Scientist: The target is the translationally-controlled tumor protein homolog from Acroporidae: MIIYKDILNEGEVLSDAYKCKIVQDLLLEVEGRYTTEKTEITDAMIGGNKSAEDEGGDDADDASRHGIDVVMASNLREFPCSKDECRKGLRKYAKKIFAKLEESNPEAGKIFKEKAADVIKSLLSKFDDLQVFTVEDPNMDPCDAEAMFIFVEFVGDKPFLYYFKDGLLEEKM

The starting binder is a nanobody, numbered sequentially along its chain rather than by an antibody scheme: EVQLVESGGGVVQPGGSLRLSCVASRIDLRIYVLAWYRQTPGNQRDWLATINSRGSTTYADSVKGRFTVSRDNAKNTVYLQMNSLRPEDTALYYCRDLSYSYWGQGTLVTVSS

Here is the predicted structure of the unmutated complex.
């Protein structure tokens, strides 16, 4: 099992439990799914073990975290920002990621430097259709965040999440 | 946690209009991404329309051109304007927060002559 952490803050943001594909050279696209009542409670109640009975997780506090599976698993939070704030933040983010790639993987750094501006431009061109999520504290400065912006697009009611693949640190478990 | 309350349902004649409202019951929470659904007896809830926090909207083909979703952020409220209503639009209408998958209790719309 591979855990993916945000290279800027080491927070877990994804894992290999979710199907993903590379899009626009630099993004991982993940289709989110909603946690169902049967998947969370009814199916977990099979066998009557501690998760179904004494977890308090069946109580309102834990049960109130129904939602998109990958968002819940990594405790991602919607992070509202303006398009201008997001643009400034992504420009600084790109510099931080490139600096780390130059140290760890110069070949990936060359590709990132070549492609990042176009990918950022593409995201900003459809910014009004996107929501921004992050693992970072909601009080962070959106123009200089120490966290990846994870973009969510809803196609109908289906959520698709977009991660910067070069901002992920793999940890094999 | 977000709780949602729908209102504005009622009985209308074919060709009529209604405006539904969805409001968050907790004053300290904002509706970020909201969708409208409808359900007839014995069937699953059908997705109708989505609006995100920036006002971007999408619609199911069955209601495109007749239904319009909008929002008033000052009132923390999302609306569904339903025009040119047909008897097949008779259903229980729900709003849903797509980020956390919370549902309202529903408001009934009946279209009959």
């Amino acid at each position: 099992m591979i855990i993916y952490k945000d290279i800027l803050n080491e927070g877990e943001v994804l894992s290999d439990a979710y199907k993903c594909k590379i899009v626009q050279d630099l993004l991982l696209e993940v289709e989110g799914r909603y946690t169902t009542e049967k998947t969370e409670i009814t199916d977990a109640m099979i066998g009557g073990n501690k998760s179904a009975e004494d977890e308090g997780g069946d109580d309102a506090d834990d049960a109130s975290r129904h939602g998109i599976d990958v968002v819940m698993a990594s405790n991602l939070r919607e992070f509202p920002c303006s398009k201008d704030e997001c643009r400034k933040g992504l420009r600084k983010y790109a510099k931080k990621i490139f600096a780390k790639l130059e140290e760890s993987n110069p070949e990936a750094g060359k590709i990132f430097k070549e492609k990042a501006a176009d990918v950022i431009k593409s995201l900003l061109s459809k910014f009004d259709d996107l929501q921004v999520f992050t693992v970072e504290d909601p009080n962070m400065d959106p123009c200089d965040a120490e966290a990846m912006f994870i973009f969510v697009e809803f196609v109908g009611d289906k959520p698709f999440l977009y991660y910067f693949k070069d901002g992920l640190l793999e940890e094999k478990m | 946690e977000v709780q949602l309350v729908e209102s504005g349902g009622g009985v209308v004649q074919p060709g009529g209009s209604l405006r539904l409202s969805c409001v968050a019951s907790r004053i300290d929470l904002r509706i970020y991404v909201l969708a409208w659904y409808r359900q007839t007896p014995g069937n699953q809830r059908d997705w109708l329309a989505t609006i995100n926090s920036r006002g971007s909207t999408t619609y199911a083909d069955s209601v495109k051109g007749r239904f319009t979703v909008s929002r008033d952020n000052a009132k923390n409220t999302v609306y569904l304007q339903m025009n040119s209503l047909r008897p097949e639009d008779t259903a229980l209408y729900y709003c849903r927060d797509l980020s956390y998958s919370y549902w309202g209790q529903g408001t009934l719309v009946t279209v009959s002559s």

Where does it sit?

Colleague: All structures and binding changes here are computational predictions, not observations. The nanobody's CDR2 meets the target's acidic helical residues D128 and D129, CDR1 lies against E78, Q131 and F154, and CDR3 covers Y34, F154 and D157. Its framework also reaches the target loop carrying G156 and D157.

Scientist: The starting sequence is our working design. What happens with V33→K in CDR1 and N52→S in CDR2?

Colleague: That variant scores far below the working design. V33 packs against the target's Q131 and F154; lysine keeps F154 and reaches the backbone of D129. Serine preserves position 52's hydrogen bond to the D128 backbone. The binder shifts, gaining contacts elsewhere but losing hydrogen bonds from its T50 and S53. A long, charged side chain may fit poorly in valine's place.

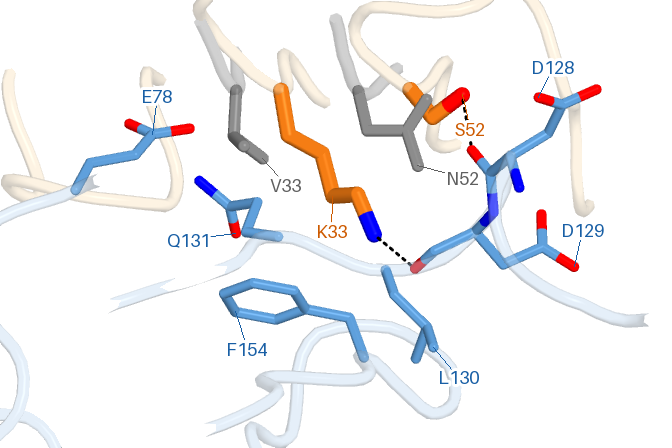
V33→K and N52→S near target D128, D129, Q131 and F154, with old side chains gray, new ones orange and target residues blue. Each close-up shows one of several predicted models, with close polar atoms joined by dashes; the text follows the consensus of the predictions, so the two can differ.

Scientist: What about S56→D in CDR2 with L98→I in CDR3?

Colleague: It is expected to be a much weaker binder, with no reliable placement on the target. S56 hydrogen-bonds to the target's D129, which aspartate could repel. L98 rests on Y34, F154 and D157 and bonds to Y34 through its backbone, an arrangement isoleucine's earlier branching might disturb.

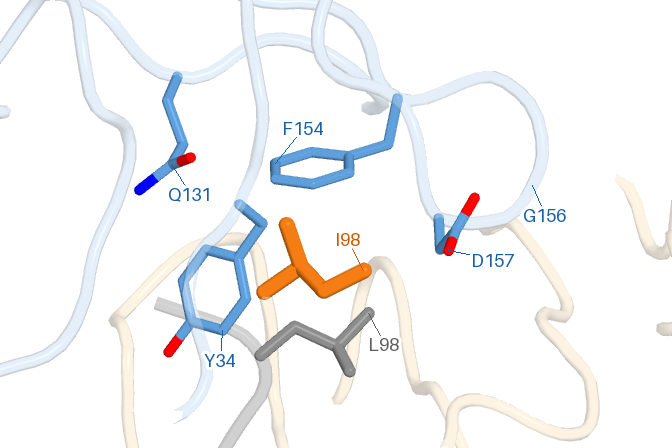
L98→I beside target Y34, F154 and D157.

Scientist: And S99→K with S101→M, both in CDR3?

Colleague: The pair scores below the working design. S99 only grazes the target, whereas lysine bonds to the backbone of F127 and L130 and lies against D128. Methionine keeps serine's contact with Y34. However, the pose moves and the binder's L98 loses its backbone bond to Y34, which may outweigh the gains.

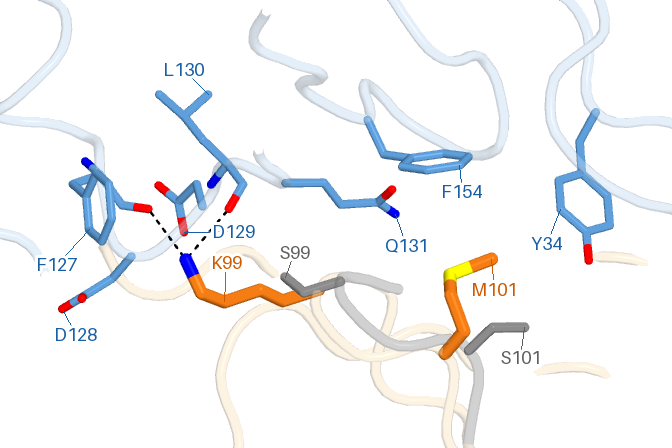
S99→K and S101→M with target Y34, F127, D128 and L130, the old binder overlaid on the new pose.

Scientist: How does S56→T with L98→Y fare?

Colleague: Far below the working design, and no dependable pose emerges. Threonine retains a hydroxyl that could bond to the target's D129, but tyrosine is considerably larger than leucine and may crowd Y34 and F154.

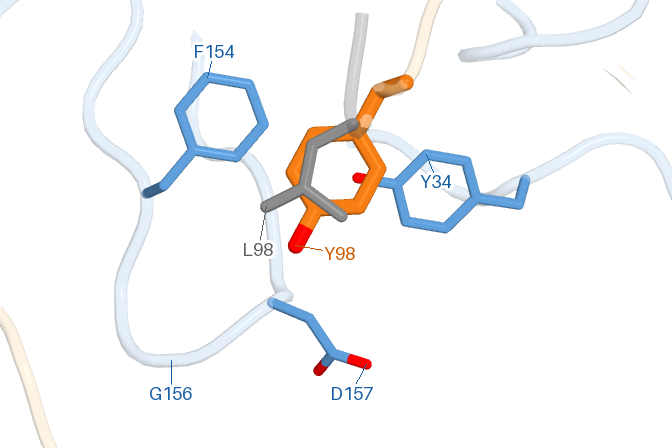
L98→Y, overlaid on the earlier pose, with target Y34, F154 and D157.

Scientist: Next, Y32→A in CDR1 and R54→Y in CDR2?

Colleague: This is expected to be a weaker binder. Alanine gives up Y32's packing on the target's E78. R54 hydrogen-bonds to the backbone at C81, F127 and L130; tyrosine keeps the packing on F127 and D128, but only the C81 bond. A lone hydroxyl probably cannot replace arginine's several donors. The binder shifts, bringing its I31 onto P80 and its Y100 onto E78.

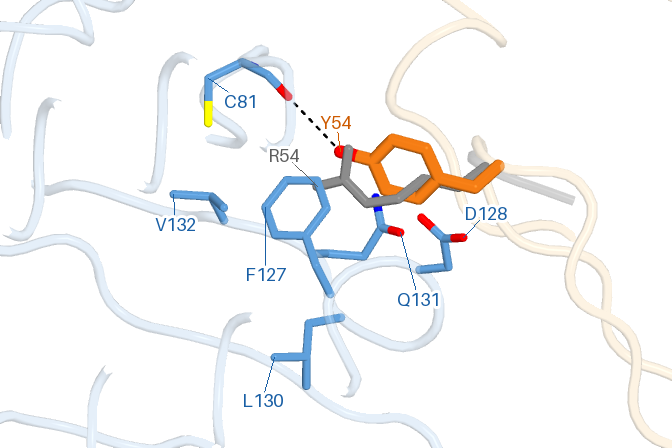
R54→Y among target C81, F127, D128 and L130.

Scientist: What of S53→N in CDR2 and Y102→L in CDR3?

Colleague: They score about level with the working design, which stays unchanged. Asparagine, also polar, maintains serine's hydrogen bond to the target's Q131, and neither residue at 102 makes a lasting contact. The pose moves and the binder's R54 loses its bond to F127, at no evident net cost.

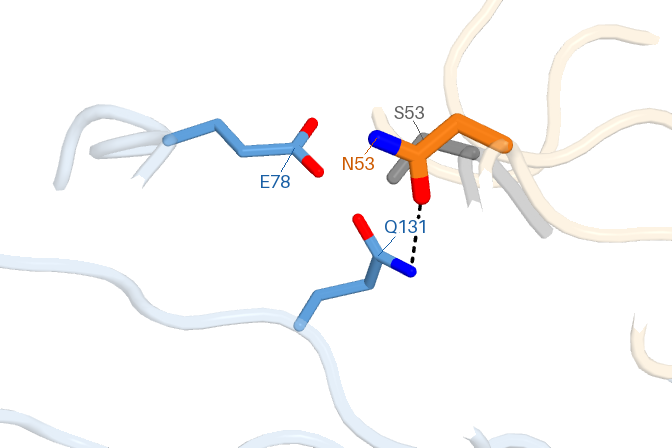
S53→N near target E78 and Q131.

Scientist: Now L98→K with Y102→T?

Colleague: A far weaker binder is expected, and its position is unresolved. Lysine puts a charge where leucine packs against the target's Y34 and F154. Since Y102 has no steady contact to lose, position 98 is the likelier cause.

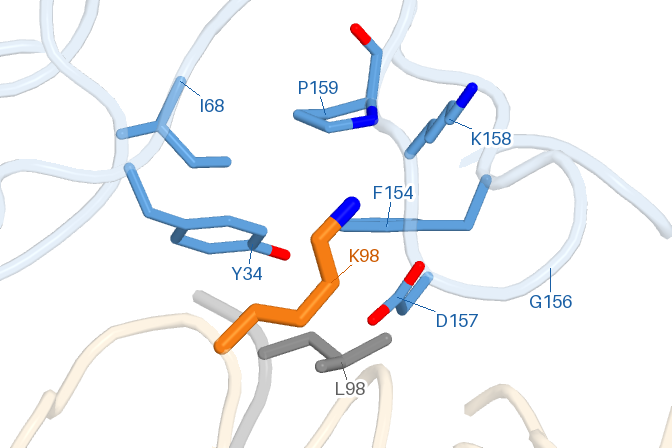
L98→K, overlaid on the earlier pose, near target Y34, F154 and D157.

Scientist: Suppose we combine N52→F in CDR2 with R96→N in CDR3?

Colleague: The combination scores far below the working design and finds no convincing pose. Phenylalanine's side chain cannot hydrogen-bond to the target's D128 backbone. R96 packs on Y34 and forms a salt bridge with D157, which neutral asparagine cannot make. Either loss could matter.

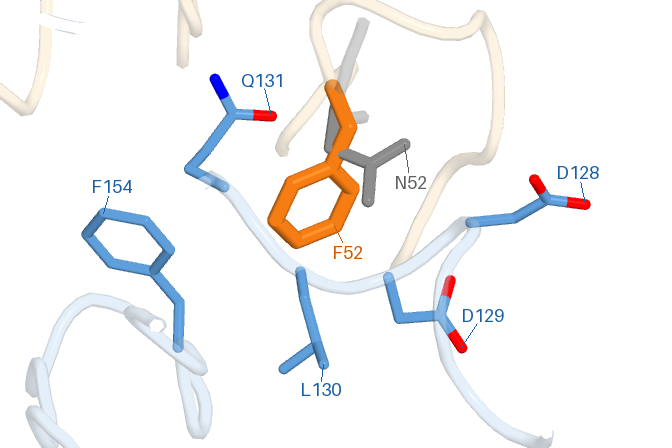
N52→F beside target D128, D129 and Q131.

Scientist: And T50→Q in CDR2 with S101→I?

Colleague: That is expected to be a much weaker binder, with no trustworthy placement. T50 hydrogen-bonds to the backbone of the target's G156, and glutamine may be too long for that spacing. Isoleucine also adds branched bulk where serine meets Y34.

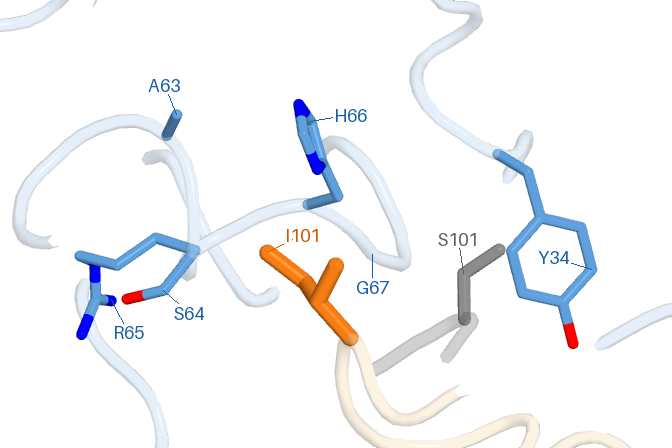
S101→I, overlaid on the earlier pose, near target Y34, H66 and G67.

Scientist: What do R54→V and Y102→W do?

Colleague: They put the variant far below the working design, without a settled pose. Valine has neither arginine's reach nor its donors for the target backbone at C81, F127 and L130. Tryptophan enlarges a position with no stable contact, so its share is unclear.

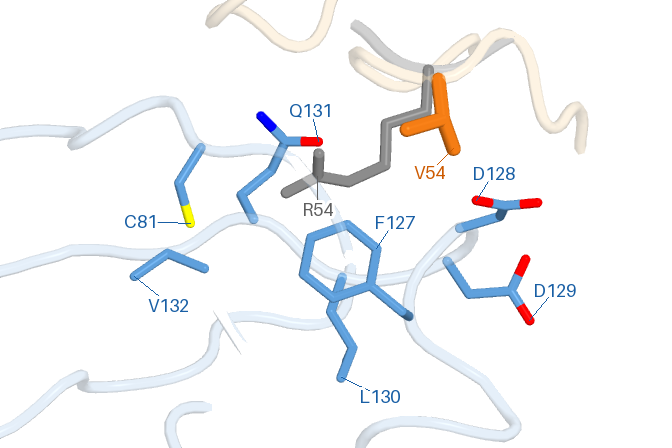
R54→V, overlaid on the earlier pose, with target C81, F127, D128 and L130.

Scientist: How about L98→D with Y102→M?

Colleague: We expect a far weaker binder, whose docking is uncertain. Aspartate removes leucine's hydrophobic surface from the target's Y34 and F154 and brings a negative charge near D157. That seems more disruptive than methionine at the loosely engaged position 102.

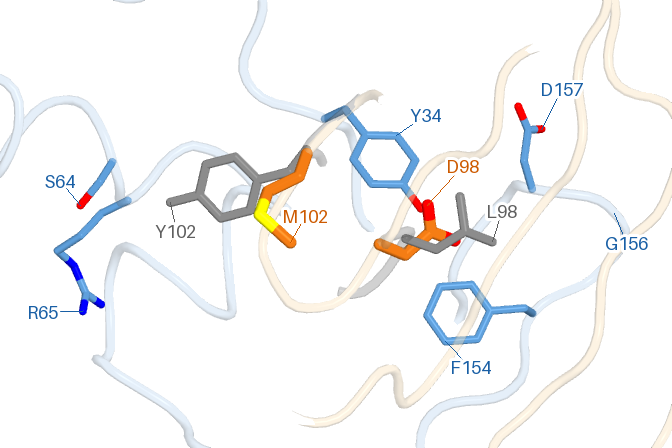
L98→D and Y102→M, overlaid on the earlier pose, with target Y34, R65, F154 and D157.

Scientist: What happens with S99→N and S101→D?

Colleague: This variant scores above the working design and replaces it. S99 only brushes the target's G67, I68, E78 and F133, while asparagine hydrogen-bonds to Q131. Aspartate keeps position 101 against Y34. As the pose adjusts, the binder's Y102 settles on H66 and its S53 lets go of Q131. The amide may suit Q131 well, though neither substitution is tested alone.

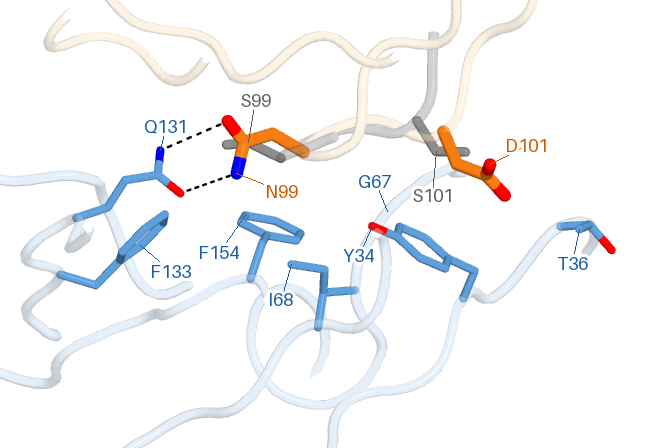
S99→N and S101→D near target Y34, I68, Q131 and F133.

Scientist: With those carried forward, what about S56→Y and L98→Y?

Colleague: The score falls far below the new working design, and no credible pose remains. Large rings replace both the small serine bonded to the target's D129 and the leucine against F154 and D157. Crowding at either site is plausible.

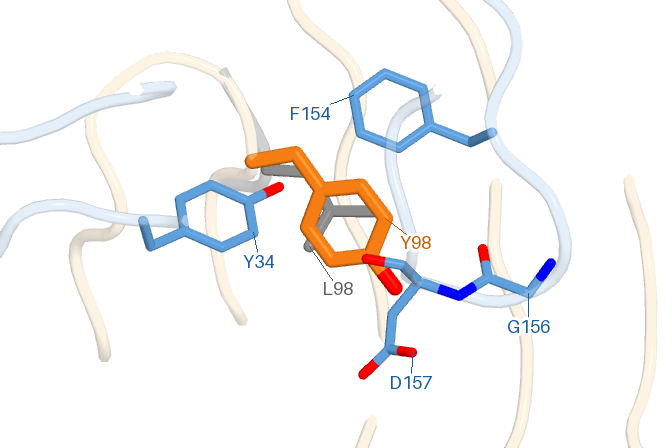
L98→Y, overlaid on the earlier pose, beside target Y34, F154, G156 and D157.

Scientist: And Y32→N in CDR1 with Y100→D in CDR3?

Colleague: This is expected to be a stronger binder and becomes the working design. By now Y32 has no steady contact, and asparagine only skims the target's E78 and Q131. Position 100 brushes H66 and G67 with either residue. The binder's I31 gains a backbone hydrogen bond to Q131. Shedding two little-used rings may let the loops settle, but the substituted residues' own contacts explain little.

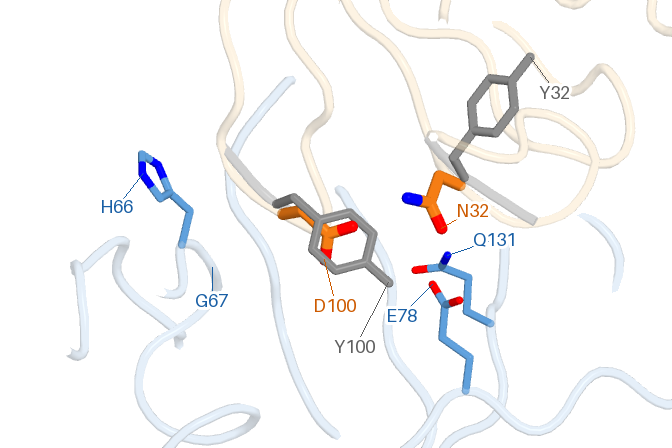
Y32→N and Y100→D with target H66, G67, E78 and Q131.

Scientist: From there, what do R54→I and D100→S give?

Colleague: A design that scores below the working one. Isoleucine still touches the target's D128, but loses arginine's packing on F127 and its bonds to the F127 and L130 backbone. The binder's I31 also loses its bond to Q131. Serine grazes H66 and G67 just as aspartate does, so the missing arginine is the more likely explanation.

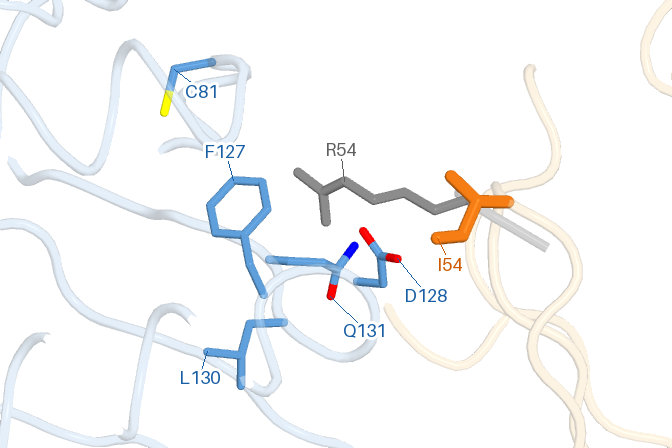
R54→I near target F127, D128 and L130.

Scientist: How does N52→H with N99→F compare?

Colleague: It is expected to be a far weaker binder. Histidine lies against the target's D129 instead of bonding to the D128 backbone, a bond the binder's S56 picks up. Phenylalanine packs on I68, V71 and F133 but gives up asparagine's bond to Q131. The added hydrophobic contact apparently does not compensate for the altered polar ones.

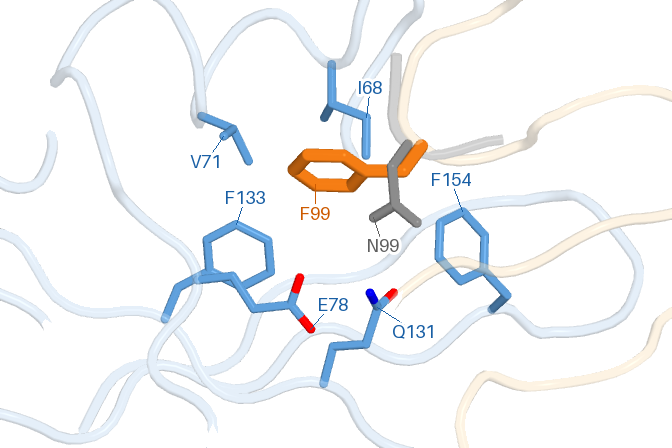
N99→F among target I68, V71, Q131 and F133.

Scientist: And T50→L with L98→F?

Colleague: That pair scores far below the working design. Leucine at 50 touches the target's F154 but forfeits threonine's bond to G156. Phenylalanine at 98 packs on Y34, F154 and D157, without the backbone bond to Y34. The binder's I31 and N99 both lose their bonds to Q131, suggesting that the extra bulk disturbs neighboring contacts.

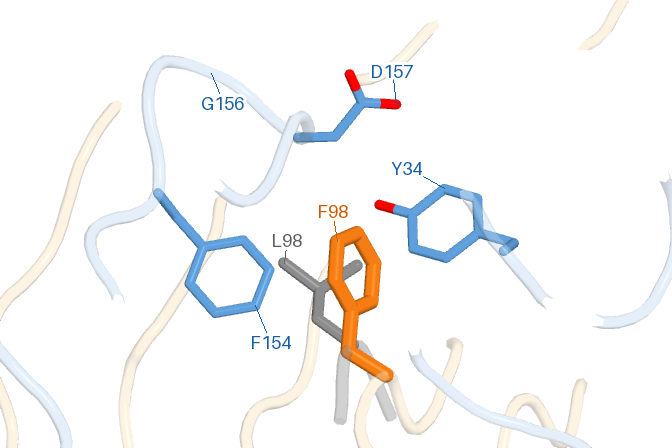
L98→F against target Y34, F154 and D157.

Scientist: Which design is best overall?

Colleague: The one carrying Y32→N, S99→N, Y100→D and S101→D. It is expected to be a far stronger binder than the start, with a confidently modelled interface: EVQLVESGGGVVQPGGSLRLSCVASRIDLRINVLAWYRQTPGNQRDWLATINSRGSTTYADSVKGRFTVSRDNAKNTVYLQMNSLRPEDTALYYCRDLNDDYWGQGTLVTVSS

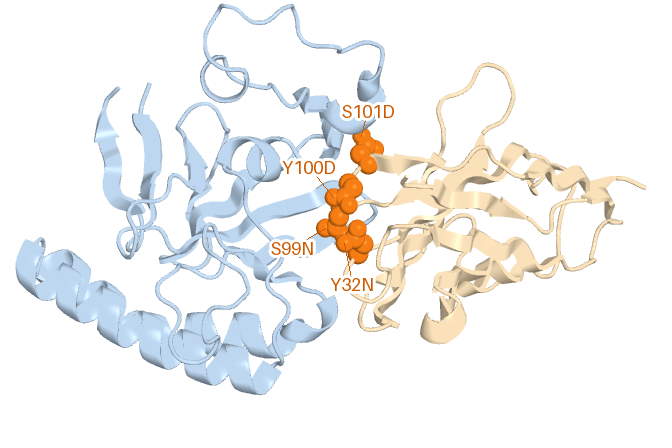
The final complex, target pale blue and binder pale orange, with side chains that differ from the start as orange spheres.

Scientist: So what does this target want from a binder?

Colleague: The predictions favor well-placed hydrogen bonds around a compact hydrophobic contact. The binder's L98 and V33 pack on the target's F154, with L98's backbone bonded to Y34. R54 supplies a long side chain with donors for the F127 and L130 backbone. Small polar residues hold the neighboring sites: T50 to G156, N52 to D128 and S56 to D129. The binder's Y37 and W47 cover the D157 loop, and R96 rests on Y34.

They also favor N99 and the I31 backbone bonding to the target's Q131, D101 against Y34 and H66, Y102 on H66, and smaller polar residues at 32 and 100. Substitutions come in pairs, so individual roles remain inferences. Still, the predictions argue against charge, rings or altered branching at 98, replacing R54, and enlarging 50, 52 or 56, especially where extra packing costs a hydrogen bond.